The target is a carboxymuconolactone decarboxylase-like domain-containing protein from Limosilactobacillus fermentum.

Target sequence: MRDRSFLTVTALITKGAFEQLPYHMQTAKANGITKEEIAEMITQLAFYVGWPNAWSAFNIAKEVWGD

Starting nanobody, numbered sequentially along the chain: QVQLVESGGGLVQAGGSLRLSCAASGFTSSIIATWWYRQAPGKEREWVAAIDSKYGNAWYADSVKGRFTISRDNAKNTVYLQMNSLKPEDTAVYYCNVLRLDSNFNLYGYWGQGTQVTVSA

This is the structural model for those sequences.
Amino acid sequence: MRDRSFLTVTALITKGAFEQLPYHMQTAKANGITKEEIAEMITQLAFYVGWPNAWSAFNIAKEVWGD
Amino acid sequence: QVQLVESGGGLVQAGGSLRLSCAASGFTSSIIATWWYRQAPGKEREWVAAIDSKYGNAWYADSVKGRFTISRDNAKNTVYLQMNSLKPEDTAVYYCNVLRLDSNFNLYGYWGQGTQVTVSA
């Protein structure tokens, strides 16, 4: 479940499918992916898919894991 | 609240070496990435190298690959750019740029003031 959630979120960020991303991030959180884990995943992904998509992903992660 | 101090620039003959430093203070534990950029007179600022803070993975522009090495000393909160086999084309002001990610997913960018590198023929 965790691995599938990482794969799904990565694919959505890469293709820029930001309308679907919040639901899948909520699922990732429910499957035990932590705030720190998603932040690190997006950070590493940004060097390969580009910082514009990563920036959008961070804003959505803020809605899901943020205080 | 990250402060950056670049140093290590100067005048060097072609073929020589310099090591630039970018020392960070403030909220340094939340820095996730550092870049070096350079800007020659009359030209646009161009990317040179990048390093991620956690793993130390590095990326380089083609123009410097094999000659420049970016590295990080976590204990000193300092990123280095080792520049070897310098060419007159490397003459520029070199800037460090850091990105910080806080615990609530806010991103903050900071630039240093730059350090001059001049490579004479």

None of these binders has been made or assayed, so all structures and binding effects are predictions.

Round 1 makes Asn57→Asp and Ser103→Asn in the binder. Asn57, in CDR2, only grazes target Gln44, while Ser103, in CDR3, hydrogen-bonds through its backbone to target Lys35. Once both are in the sequence, predicted affinity is lower, and the starting design stays. The new residues make the same contacts as the old, and binder Lys54 even gains a salt bridge to target Glu40, so the contacts do not explain the loss.

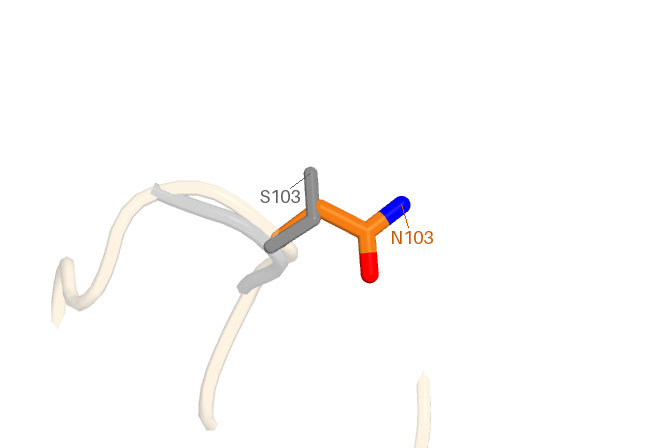
Ser103→Asn, with the old side chain gray and the new one orange; target residues, blue in close-ups, are too distant to appear here. Only one of the repeated predictions is pictured each time, with dashes for its possible hydrogen bonds; some don't hold up in repeat predictions, and the text doesn't count them.

Round 2 tries Leu99→Thr and Phe105→Ala in CDR3. Leu99 rests on target Trp51 and Trp55, and Phe105 nestles among target Lys35, Ile38, Ala39, Phe58, Ala61, Lys62 and Trp65. The variant's predicted affinity decreases sharply, and it is dropped. No reliable binding pose emerges, probably because both changes remove hydrophobic surface from the interface.

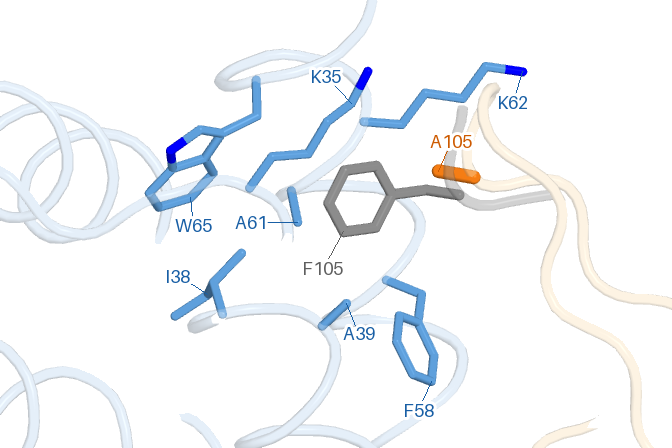
Phe105→Ala, overlaid on the earlier pose among target residues including Ile38, Phe58 and Trp65.

Round 3 pairs Leu101→Met with Leu107→Val. Both CDR3 leucines touch target Phe58, and Leu107 also meets target Trp55. The pair is expected to weaken binding greatly and is discarded. The binder cannot be placed with confidence. Since both replacements are hydrophobic, side-chain shape may matter at one or both sites.

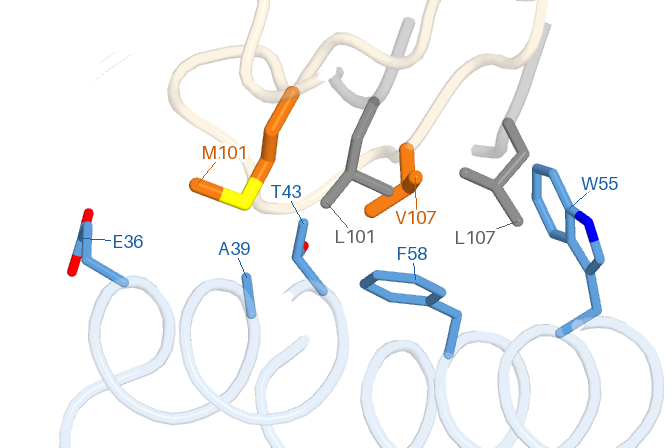
Leu101→Met and Leu107→Val near target Trp55 and Phe58.

Round 4 combines Tyr55→Phe and Leu107→Ser. Tyr55, in CDR2, lies against target Glu40 and Gln44, and Leu107 covers target Trp55 and Phe58. Modeling suggests that the binder loses much of its affinity, so neither change is kept. The pose is uncertain, but a small polar serine is plausibly a poor partner for two aromatic rings.

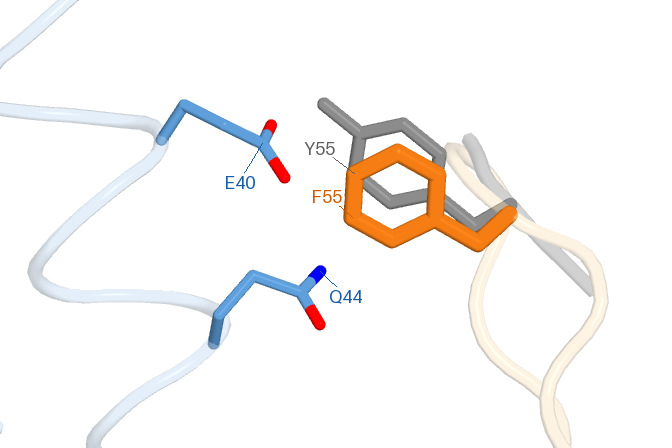
Tyr55→Phe, overlaid on the earlier pose beside target Glu40 and Gln44.

Round 5 introduces Asp52→Asn and Phe105→Ile. Asp52, in CDR2, hydrogen-bonds to target Gln44 and touches Phe47, close to the like charge of target Glu40. Phe105 spans the target's helical patch from Lys35 to Trp65. When the pair is modeled, the complex is stabilized, and this becomes the best design so far. Asn52 keeps the Phe47 contact and bonds to the backbone of target Thr43, while Ile105 no longer reaches target Ile38 or Trp65. Relief of charge repulsion may outweigh the lost packing, though neither change is tested alone.

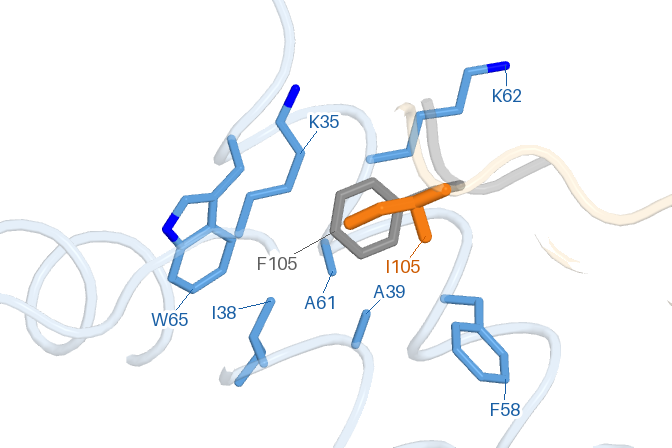
Phe105→Ile among target residues including Lys35, Ile38, Phe58 and Trp65.

Round 6 adds Ile32→Leu and Asn57→Asp. Ile32, in CDR1, now contacts target Thr43, Trp51 and Phe58, and Asn57 brushes target Gln44 and Tyr48. If these changes are applied, predicted binding goes down steeply, so they are set aside. There is no dependable pose to inspect. One possibility is that leucine, branching farther from the backbone, fits isoleucine's space poorly.

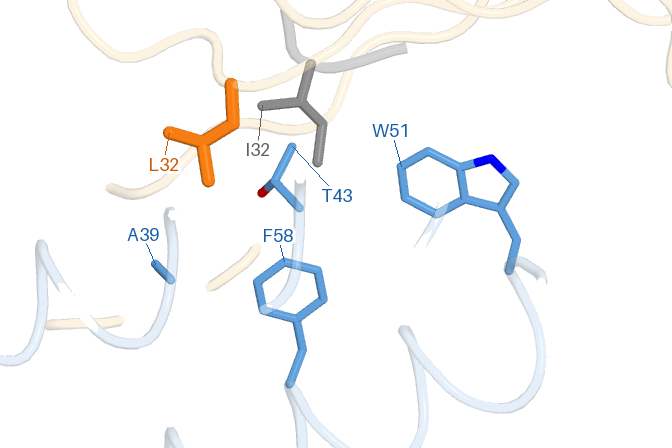
Ile32→Leu beside target Ala39, Thr43, Trp51 and Phe58.

Round 7 makes Asn104→His and Ile105→Phe in CDR3. Asn104 currently hydrogen-bonds to target Lys35, and Ile105 touches target Lys35, Ala39, Phe58, Ala61 and Lys62. With both in the sequence, computed affinity is lower, and the round 5 design stands. His104 leans on target Asp67 without the Lys35 bond, Phe105 trades target Phe58 for Ile38, and binder Asn52 switches its bond from target Thr43 to Gln44. Losing the bond at 104 may contribute, although others form elsewhere.

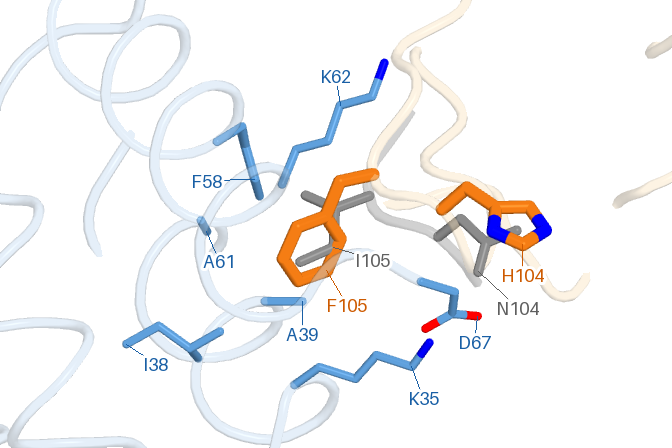
Asn104→His and Ile105→Phe near target Lys35, Ile38, Lys62 and Asp67.

Round 8 pairs Ile105→Phe with Asn57→Asp instead. Ile105 sits in the same helical patch, and Asn57 hardly reaches target Gln44 and Tyr48. The pair is expected to improve binding, and the variant becomes the best design so far. Asp57 hydrogen-bonds to Tyr48, and Phe105 gains target Ile38 and Trp65 while leaving Phe58. Binder Ser103 regains its backbone bond to target Lys35, and binder Asn104 moves from Lys35 to the backbone of target Asp67. Aspartate may help only when it reaches Tyr48, which it does not in round 1.

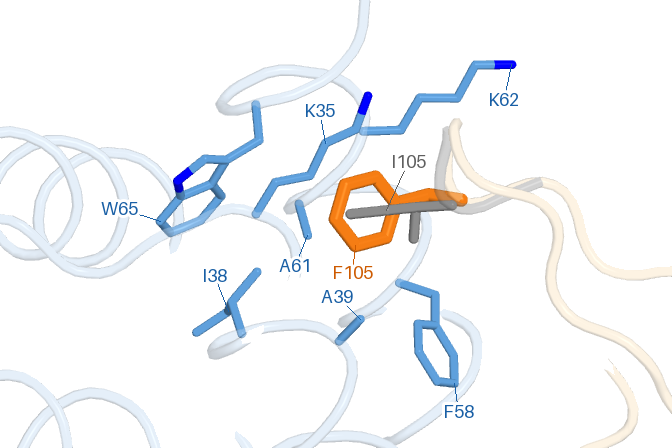
Ile105→Phe among target residues including Ile38, Ala61 and Trp65.

Round 9 tries Ile32→Leu and Leu107→Gly. Ile32 fits against target Thr43, Trp51 and Phe58, and Leu107 against target Trp55 and Phe58. The variant's predicted affinity decreases greatly, and it is dropped. No trustworthy pose results. Glycine removes the side chain and may loosen CDR3, but Ile32→Leu could share the blame.

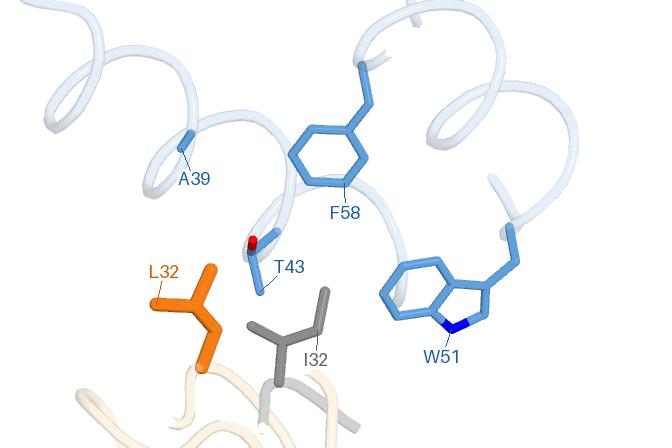
Ile32→Leu with target Thr43, Trp51 and Phe58.

Round 10 makes Leu99→Ile and Ser103→Thr. Leu99 touches target Trp51 and Trp55, and Ser103 has its backbone bond to target Lys35. Modeling suggests a large loss of affinity, so the round 8 design remains. Thr103 keeps the bond, but Ile99 reaches only Trp51, and binder Asn52 loses its bond to target Thr43. Two side chains that branch next to the backbone may shift how the binder sits.

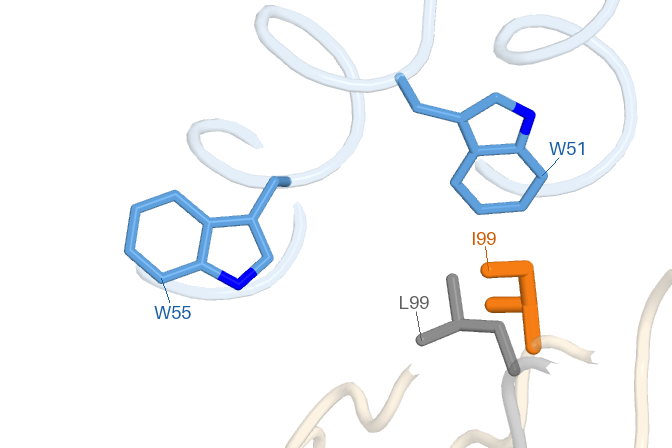
Leu99→Ile beside target Trp51 and Trp55.

Round 11 combines Leu101→Val and Asn104→Pro. Leu101 rests on target Phe58, and Asn104 bonds to the backbone of target Asp67. When these changes are modeled, the complex is strongly destabilized, and neither is kept. The pose is unresolved. Valine's shorter reach could be responsible, as could proline's rigid backbone and lack of a hydrogen-bond donor.

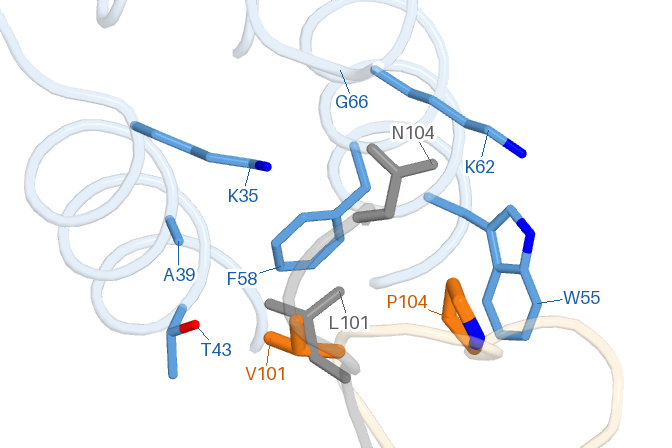
Leu101→Val and Asn104→Pro, overlaid on the earlier pose near target Lys35, Phe58 and Lys62.

Round 12 introduces Asp57→Asn and Leu107→Phe. Asp57 bonds to target Tyr48, and Leu107 lies on target Trp55 and Phe58. If both are applied, predicted binding falls a long way, and the pair is rejected. Asn57 loses the bond. Phe107 meets the same two rings, but binder Ile32 loses target Trp51 and Phe58, suggesting that the extra bulk disturbs nearby packing.

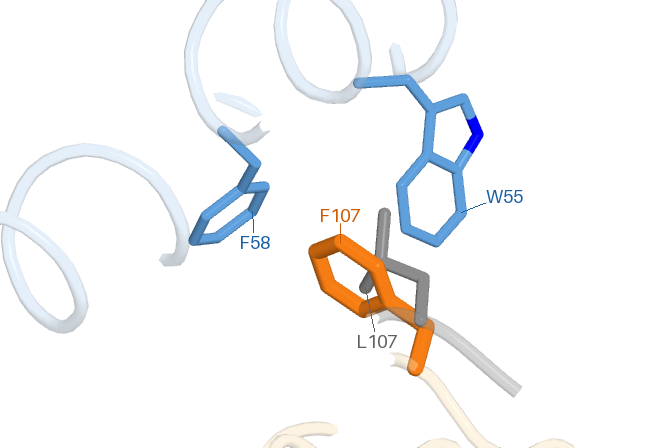
Leu107→Phe against target Trp55 and Phe58.

Round 13 pairs Asn52→Phe with Leu107→Phe. Asn52 bonds to the target's Thr43 backbone and touches its Phe47, while Leu107 contacts its Trp55 and Phe58. Once both rings are in the sequence, expected affinity is far lower, and the variant is discarded. It has no convincing placement on the target. Phenylalanine cannot make asparagine's side-chain bond, and either ring may crowd the interface.

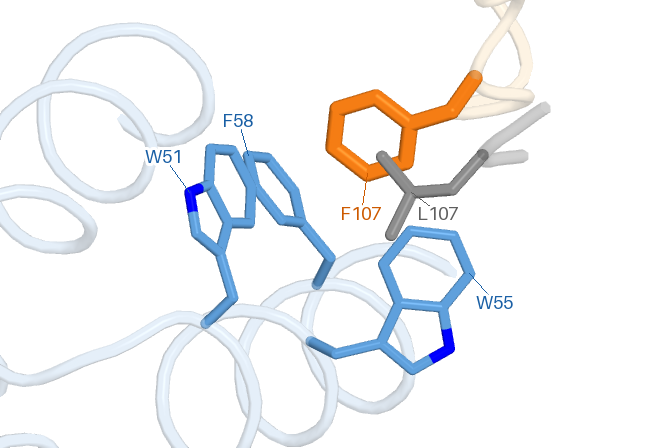
Leu107→Phe near target Trp51, Trp55 and Phe58.

Round 14 tries Asn52→Tyr and Ser103→Gln. Asn52 engages target Thr43 and Phe47, and the Ser103 backbone bonds to target Lys35. The variant's computed affinity decreases markedly, leaving the round 8 design in place. Gln103 preserves its bond. Tyr52 lies against target Thr43, Gln44 and Phe47 with no hydrogen bond, and binder Trp35 and Ala50 lose contact with Phe47. The large ring probably holds its neighbors away from the target.

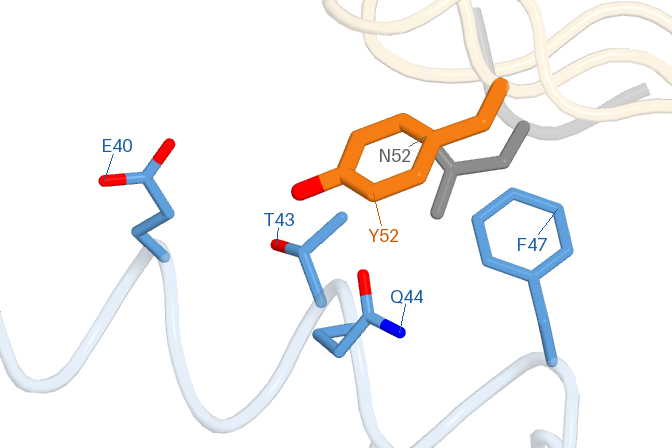
Asn52→Tyr beside target Glu40, Thr43, Gln44 and Phe47.

Round 15 makes Tyr55→Phe and Ser103→Asn. Tyr55 now rests on target Gln44, and Ser103 still bonds to target Lys35. The pair is expected to improve binding and is carried forward as the best design so far. Phe55 spreads across target Glu40, Thr43 and Gln44, binder Lys54 gains contact with Glu40, and Asn103 keeps the backbone bond. Removing the hydroxyl may let the ring settle more closely, though Asn103 could also contribute. Both changes appear earlier in losing pairs, so partners and background seem to matter.

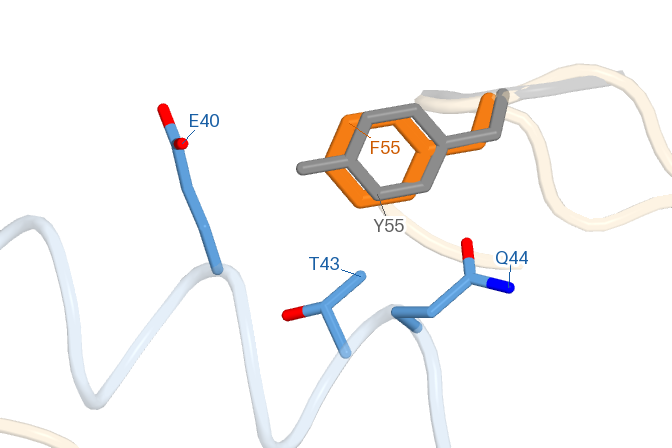
Tyr55→Phe beside target Glu40, Thr43 and Gln44.

Round 16 combines Asp57→Tyr and Trp59→Tyr in CDR2. Asp57 bonds to target Tyr48, and Trp59 covers target Phe47 and Tyr48. Modeling suggests that the binder loses a great deal of affinity, and both changes are dropped. With no reliable pose, the likely causes are loss of the aspartate's bond, a smaller ring at 59, or both.

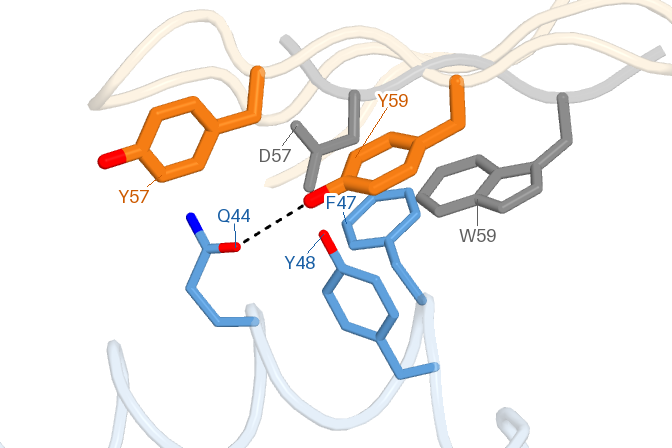
Asp57→Tyr and Trp59→Tyr near target Gln44, Phe47 and Tyr48.

The best design overall comes from round 15. It carries Asp52→Asn, Tyr55→Phe, Asn57→Asp and Ser103→Asn, has a confidently modeled interface, and is predicted to bind far better than the start.

Final sequence: QVQLVESGGGLVQAGGSLRLSCAASGFTSSIIATWWYRQAPGKEREWVAAINSKFGDAWYADSVKGRFTISRDNAKNTVYLQMNSLKPEDTAVYYCNVLRLDNNFNLYGYWGQGTQVTVSA

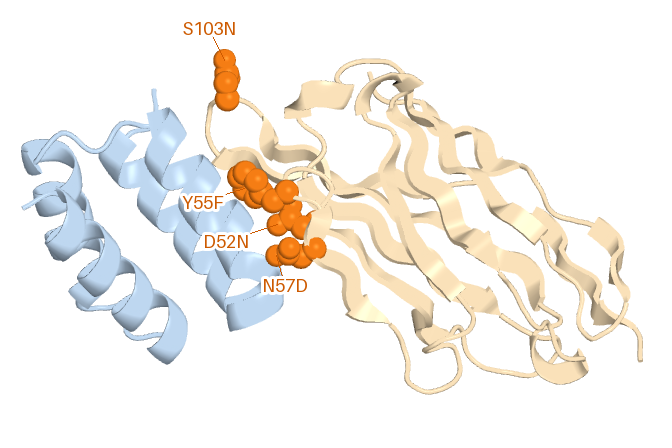
The final complex, with the target pale blue, the binder pale orange and the changed side chains as orange spheres.

The predictions favor a binder that covers the target's aromatic residues with closely fitted hydrophobic side chains. Binder Ile32, Ala33, Trp35 and Trp59 gather around target Phe47, Tyr48 and Trp51, while leucines at 99, 101 and 107 cover target Trp51, Trp55 and Phe58. Binder Phe105 fills the patch between target Lys35 and Trp65, where isoleucine also appears tolerated. Around this core, the favored binder has a small neutral Asn52 near target Glu40, phenylalanine at 55, Asp57 bonded to target Tyr48, and asparagines at 104 and 106 bonded to target Asp67 and Lys62. Position 103 bonds through its backbone with every side chain tried.

The predictions disfavor an acid or an aromatic ring at 52, alanine at 105, histidine or proline at 104, tyrosines at 57 and 59 together, and even conservative replacements of Ile32 or the three CDR3 leucines. Because all changes come in pairs, each preference at a single position remains an inference.